# Designing a nanobody against ribosomal protein uS9

A glutamine on an exposed strand, with hydrophobic side chains and arginines around it, marks the site studied here on uS9, a protein of the bacterial small ribosomal subunit. The binder is a 112-residue nanobody. Every structure and outcome below comes from computation, and no affinity has been measured.

Target sequence: MPKFKKNNNKKIEKLPTSDCFYSVGRRKTAIAQVRLYKGKGDIFVNNKNAKDYFPEAFYTKLIEPLSDLSFQGKYDIYALVLGGGLSSQADAIKLGISRSLLKENPELKATLKKSKFLTRDSRVVERKKPGRKKARKSPQWAKR

Starting nanobody: EVQLVESGGGLVQAGGSLRLSCVASGIISEENAMAWYRQPPGNERDWVATIIARLADYADSVKGRFTVSRDNAKNTLYLQMNSLEPEDTATYYCWDYKNSIWGQGTLVTVSS

Folding the sequences together gives this model.
């Protein structure tokens, strides 16, 4: 909602005053601003609780860097995202979370890379004969 | 440290147009979110528009009348305001999401 209507659950401009680790994540046309704070596990997206913003499957995906590293309950996350659909937005936030974790603790780099949490989805396209974009060169006849 | 300075406010008649500028003292990456807010007299600050790169979102009350844009070469954020109404009277602020920094504001008065 523009004005962050009352049903938004969060006030506009209300970000914690403590230090944070800020990063940007991207997926397709989605661009996410991610602020990571030490905290108790609250996650907000576009001024809504992340569980209210995303279907459960997408929420589970975006928190994988936290859950896989056993960081549940240790960080609060504030994300502002535009562009793309919900799946792309979740992926953009996931990348932003991973980048912020790396800024907070550089020793995580090897672990995050091994789990592919720092990858912008660059190569998976091909093993996926199913998907490839160019491999799909489908004609745009559907819209004429 | 990044500082934001708004300008371009003034008195304009209803139906008129005005363009606000927000100049940042440091380079702001186009990937970083910037926003416009406004504070009507005696009221709380309301969100107006947000821009990330070329993606923009608007409050319902200004959609179709206001356009946010940025000129990265000039490190400047713009708000083009058309079809202004007396209800648009407010002090307009720009905001940098990354640094959580506000400008000083520029007053827009729309007379009937």
């Amino acid at each position: 909602m523009p004005k962050f209507k009352k049903n938004n659950n969060k006030k506009i401009e209300k970000l914690p005053t403590s230090d944070c680790f800020y990063s940007v994540g991207r997926r397709k046309t989605a661009i996410a601003q991610v602020r990571l704070y030490k905290g108790k596990g609250d996650i907000f997206v576009n001024n809504k609780n992340a569980k209210d913003y995303f279907p459960e499957a997408f929420y589970t995906k975006l928190i994988e860097p936290l859950s896989d590293l056993s960081f549940q309950g240790k960080y609060d996350i504030y994300a502002l995202v535009l562009g793309g659909g919900l799946s792309s937005q979740a992926d953009a936030i996931k990348l932003g979370i991973s980048r912020s974790l790396l800024k907070e603790n550089p020793e995580l780099k090897a672990t995050l890379k091994k789990s592919k949490f720092l990858t912008r989805d660059s190569r998976v396209v091909e093993r996926k004969k199913p998907g490839r974009k160019k491999a799909r060169k489908s004609p745009q006849w559907a819209k004429r | 440290e990044v500082q934001l300075v708004e300008s371009g406010g003034g008195l304009v008649q209803a139906g008129g147009s005005l363009r606000l500028s927000c100049v940042a003292s440091g380079i702001i990456s186009e990937e970083n979110a910037m926003a416009w807010y406004r504070q009507p007299p005696g009221n709380e600050r309301d969100w107006v528009a947000t821009i990330i790169a070329r993606l923009a979102d608007y409050a319902d009350s200004v959609k179709g009348r206001f356009t946010v844009s940025r000129d990265n070469a000039k490190n400047t954020l713009y708000l083009q305001m058309n079809s202004l109404e007396p209800e648009d009277t407010a002090t307009y602020y720009c905001w940098d999401y990354k640094n959580s920094i506000w400008g000083q504001g520029t007053l827009v008065t729309v007379s009937s």

Numbering runs sequentially along each chain, with no antibody scheme. The glutamine is target Q33, which shares the site's strands with Y22, V24, R26, I31, R35, L80 and L82; L15, T29 and G83 lie in loops. Each variant is made from the running best and compared with it, beginning with the starting nanobody.

1. What does E31A/A53G, in CDR1 and CDR2, do? It is predicted to weaken binding. Binder E31 packs against target V24 and R26 and forms a salt bridge with R26, whereas alanine keeps only the backbone hydrogen bond to target Q33. G53 gives up a faint touch on target I31, and binder L55 loses that residue too. Lost contact is a plausible cause, though either substitution could be responsible.

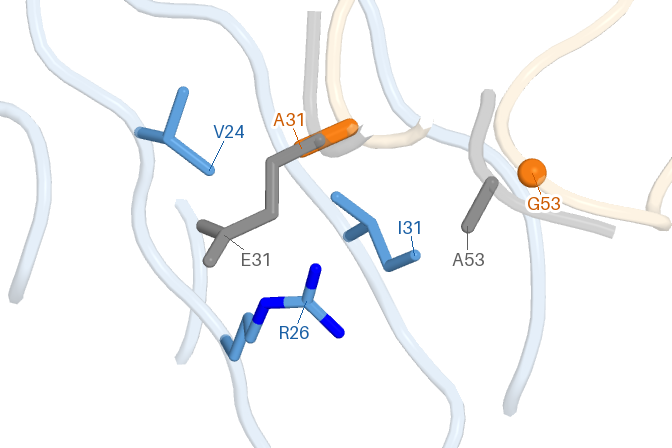
E31A/A53G near target V24, R26 and I31, with old side chains in gray, new ones in orange and target residues in blue. Throughout, dashed lines are the polar contacts of just the one model drawn; the discussion ignores those that don't recur across predictions.

2. How does E31V fare together with K98G in CDR3? The pair underperforms badly in silico. No reliable bound structure emerges, so the new contacts are unknown. Valine cannot form the salt bridge with target R26, and glycine lacks the side chain that binder K98 rests on target Y22. Either loss could contribute.

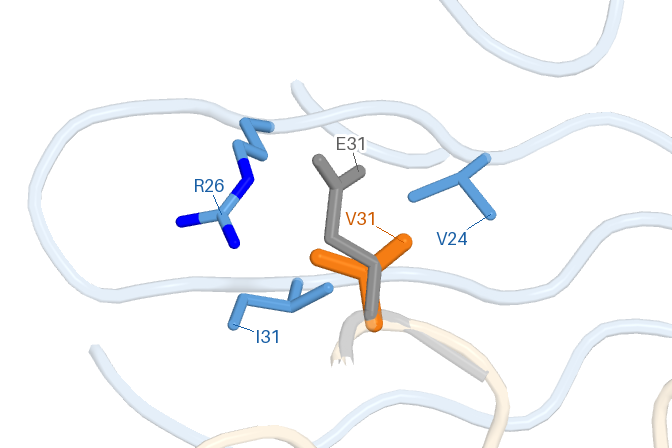
E31V laid onto the earlier design's pose, near target V24, R26 and I31.

3. What happens with E31L alone? Predicted affinity decreases sharply. Leucine keeps the backbone hydrogen bond to target Q33 and packs against R26 and I31, but the V24 contact and the R26 salt bridge disappear. Elsewhere, binder D57 pairs with target K11. These gains apparently fall short of replacing what glutamate provides.

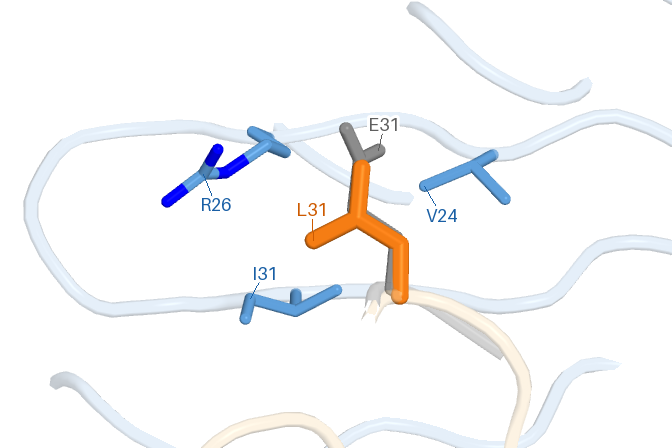
E31L beside target V24, R26 and I31.

4. What is the effect of A33Y in CDR1 with A59R in CDR2? This variant is predicted to be very harmful. Binder A33 lies against target Q33 and makes a backbone hydrogen bond to it, while A59 has no lasting contact. The variant cannot be placed confidently on the target. A tyrosine may crowd the close approach to the strand, but the arginine's part is unknown.

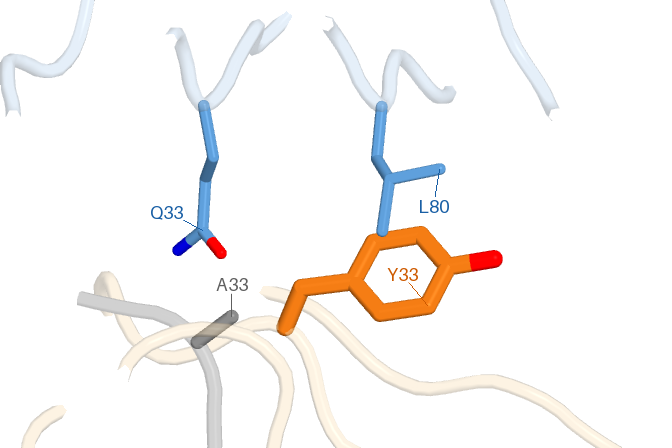
A33Y with target Q33 and L80.

5. What follows when E31L is joined by Y97N in CDR3? The modelled interaction gets much weaker, and no dependable pose is found. The original binder Y97 packs against target L15, Y22, Q33, R35 and L80, a spread that a small polar asparagine is unlikely to cover. Since E31L is already costly alone, the share belonging to Y97N is unclear.

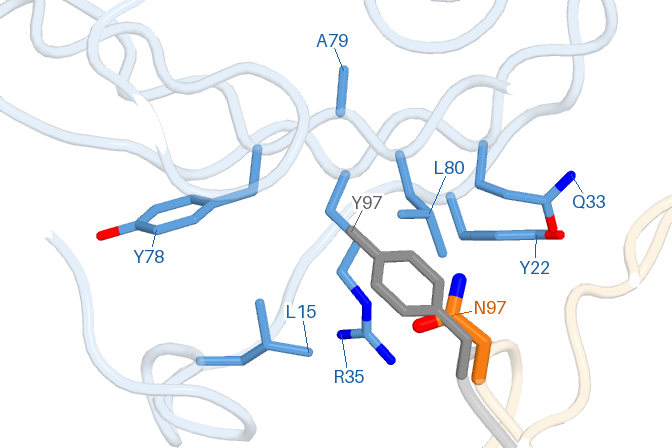
Y97N laid onto the earlier design's pose, among target L15, Y22, Q33, R35 and L80.

6. How does CDR2 respond to A53L/L55W? The pair is predicted to weaken binding greatly. Binder L53 now packs against target I31. W55 gives up I31, keeps L82, reaches G83 and hydrogen-bonds to the backbone of T29. The nanobody shifts, bringing its E31 onto target I31 and its I52 onto L80. These added contacts do not explain the decline, although the shift may mean that the extra bulk fits awkwardly.

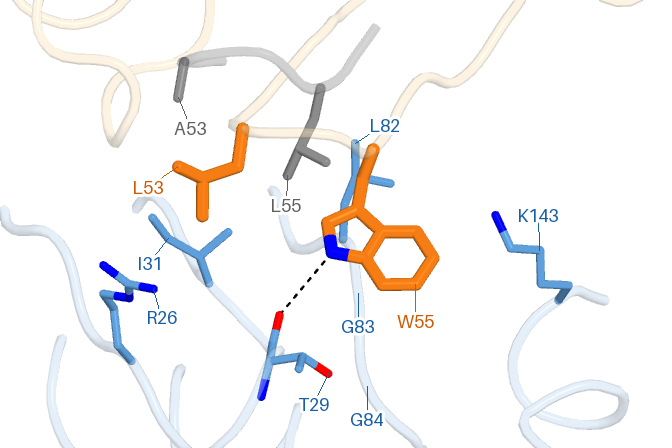
A53L/L55W near target T29, I31, L82 and G83.

7. What does Y97V do by itself? Predicted affinity decreases steeply, leaving no trustworthy bound model. This time position 97 is isolated. Valine is hydrophobic but short and branched, so it probably cannot span the surface from target L15 and Y22 to L80 as the tyrosine ring does.

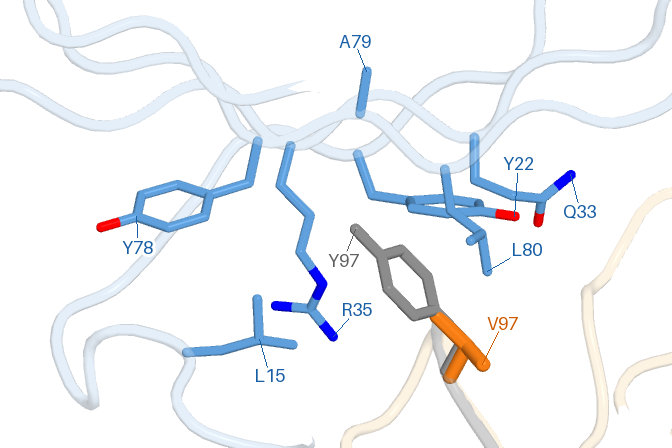
Y97V laid onto the earlier design's pose, among target L15, Y22, Q33, R35 and L80.

8. What about N32E in CDR1 with Y97F? This variant outperforms the start in silico and becomes the running best. Binder F97 keeps the tyrosine's packing partners and its backbone hydrogen bond to target R35, suggesting that the hydroxyl is dispensable. E32 only grazes target Y22 and Q33, much as asparagine does. The pose moves, and binder I52 gains target V81. Neither substitution can take the credit alone.

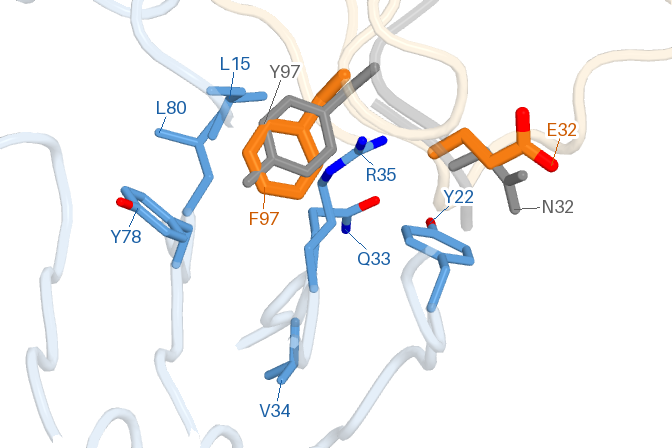
N32E/Y97F with target L15, Y22, Q33, R35 and L80.

9. Where does F97Y/S100R, both in CDR3, lead? Predicted affinity is about unchanged, and the running best stays. Tyrosine keeps the ring's contacts and adds target E13. Where serine only brushes target L15 and R35, R100 packs against both and hydrogen-bonds to target Y37 and the backbone of P16 and S18. However, it brings positive charge close to R35, and binder I52 loses V81 as the pose shifts. Gains and costs may cancel.

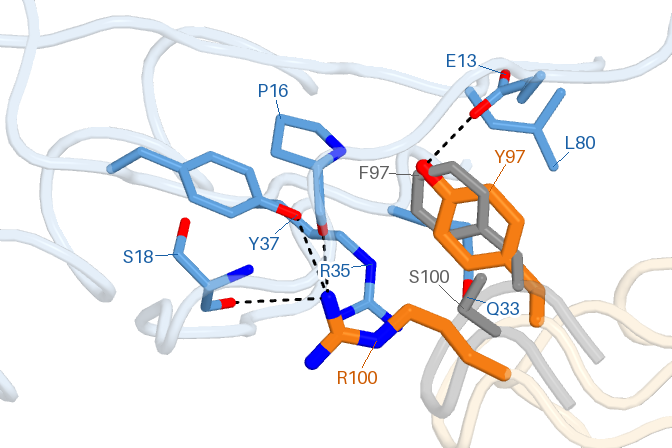
F97Y/S100R near target E13, P16, S18, R35 and Y37.

10. What comes of L55F in CDR2 with N99R in CDR3? The modelled interaction gets stronger, and both substitutions are carried forward. Binder L55 touches only target L82 in the running best, while phenylalanine covers G83 as well. A flat ring can lie close to a glycine, which has no side chain in the way. R99 makes no persistent contact, losing asparagine's light touch on target R35. The contacts point to F55, but no variant isolates it.

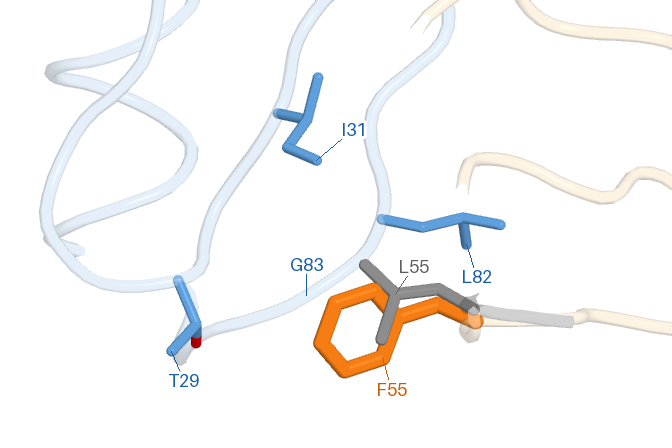
L55F near target T29, I31, L82 and G83.

11. How does F55T/F97K compare? It underperforms by a wide margin in silico and yields no credible pose. Binder F55 covers target L82 and G83, and F97 lies against a patch including Y22, Q33, R35 and L80. Threonine offers less surface, and lysine would bring a positive charge near R35. Either could be damaging.

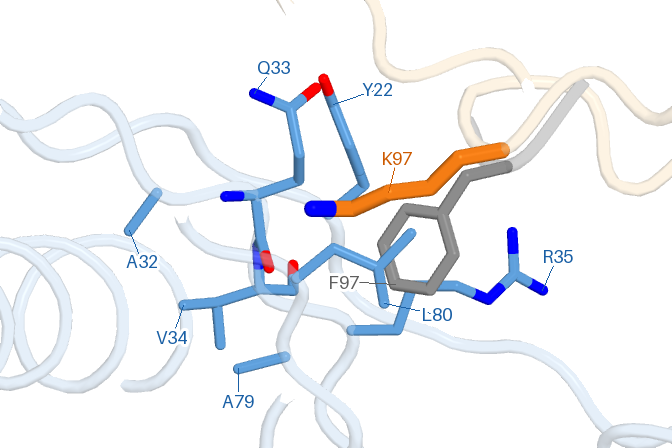
F97K laid onto the earlier design's pose, near target Y22, Q33, R35 and L80.

12. What does F55W/K98E do? It is predicted to be strongly harmful. Binder W55 retains target L82 and G83 and adds T29. E98 still rests on target Y22 and makes a backbone hydrogen bond to R35, while binder E31 loses V24. Such modest changes do not account for so large a drop. Tryptophan at 55 also appears in variant 6, but never alone, so the charge reversal at 98 remains a suspect too.

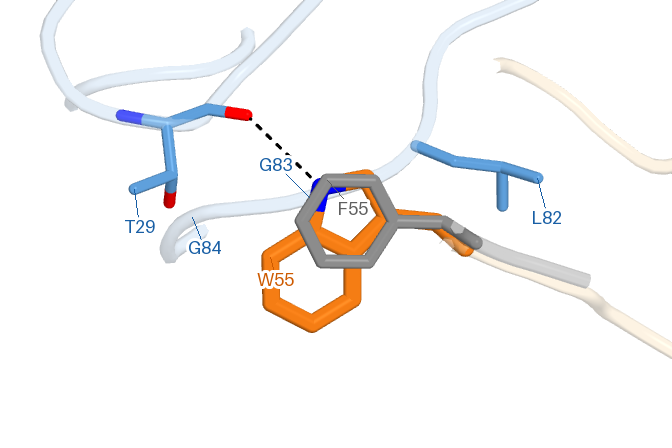
F55W with target T29, L82, G83 and G84.

13. What is the result of S100N in CDR3? It is predicted to strengthen binding and joins the running best. Serine only skims target L15 and R35, whereas asparagine packs against L15. The slightly longer side chain probably helps by reaching that leucine without the like-charge penalty that arginine may pay beside R35.

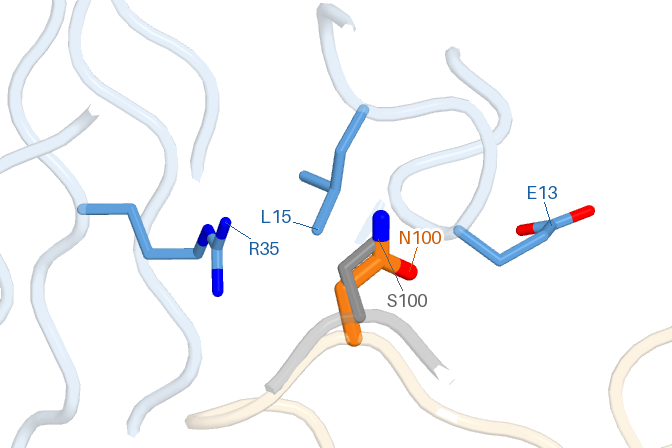
S100N near target E13, L15 and R35.

14. How does E31W fare in CDR1? It is predicted to be harmless but no better, so E31 stays. Tryptophan gives up target V24 and the R26 salt bridge, keeps the backbone hydrogen bond to Q33, and packs against R26 and I31. Binder F55 also gains I31. A broad ring against arginine may compensate where leucine cannot, though leucine is tested in a different background.

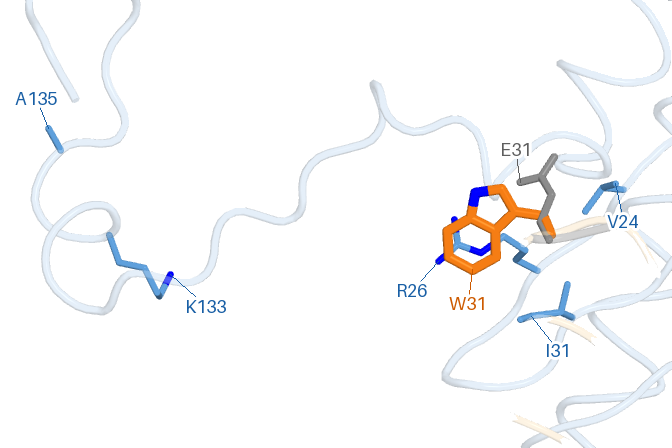
E31W beside target V24, R26 and I31.

15. What happens with F97H/R99M in CDR3? Predicted affinity decreases greatly. Histidine keeps target Q33, R35 and L80 and the backbone hydrogen bond to R35, but loses L15 and Y22. Binder W95 trades target I12 and E13 for L80. M99, like arginine, only brushes R35. The smaller, more polar ring is the likelier cause, although the two substitutions are not separated.

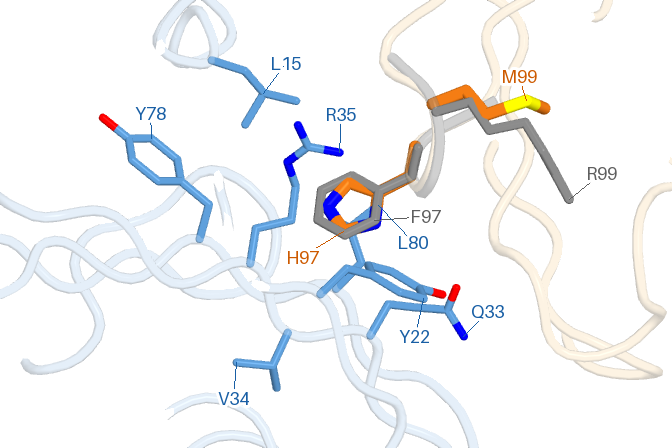
F97H/R99M near target L15, Y22, Q33, R35 and L80.

The best design overall is variant 13, carrying N32E/L55F/Y97F/N99R/S100N. It far outperforms the starting nanobody in silico, and its interface is modelled with confidence.

Final nanobody: EVQLVESGGGLVQAGGSLRLSCVASGIISEEEAMAWYRQPPGNERDWVATIIARFADYADSVKGRFTVSRDNAKNTLYLQMNSLEPEDTATYYCWDFKRNIWGQGTLVTVSS

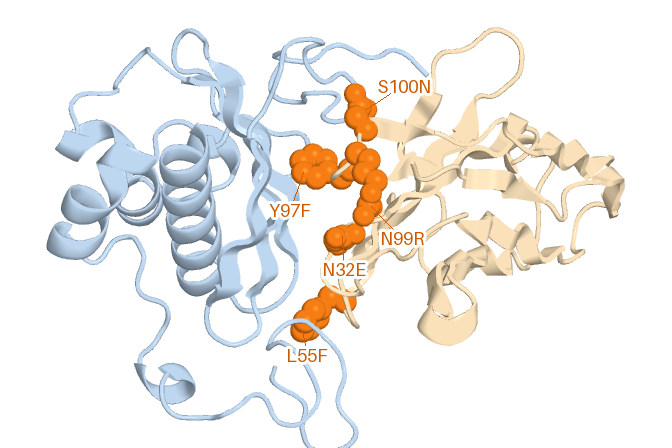
The final complex, with the target in pale blue, the binder in pale orange and side chains that differ from the start as orange spheres.

The predictions favor a binder that makes backbone hydrogen bonds from positions 31 and 33 to target Q33, and from 97 and 98 to target R35, with side chains covering the surrounding surface. Position 97 suits phenylalanine or tyrosine, spanning target L15, Y22 and L80. Position 31 suits glutamate paired with target R26, with tryptophan a comparable alternative. Asparagine at 100 is favored against target L15, as is phenylalanine at 55 over L82 and G83, though the latter's gain is shared with N99R. Binder I52, on target I31 and L80 to L82, and W95, on I12, E13 and L15, add packing but are never varied.

The clearest things to avoid in these models are valine at 97 and leucine at 31. Evidence from paired substitutions also argues, less firmly, against asparagine, lysine or histidine at 97, alanine or valine at 31, bulk at 33, tryptophan or threonine at 55, and replacing K98. Extra contacts alone do not guarantee stronger predicted binding.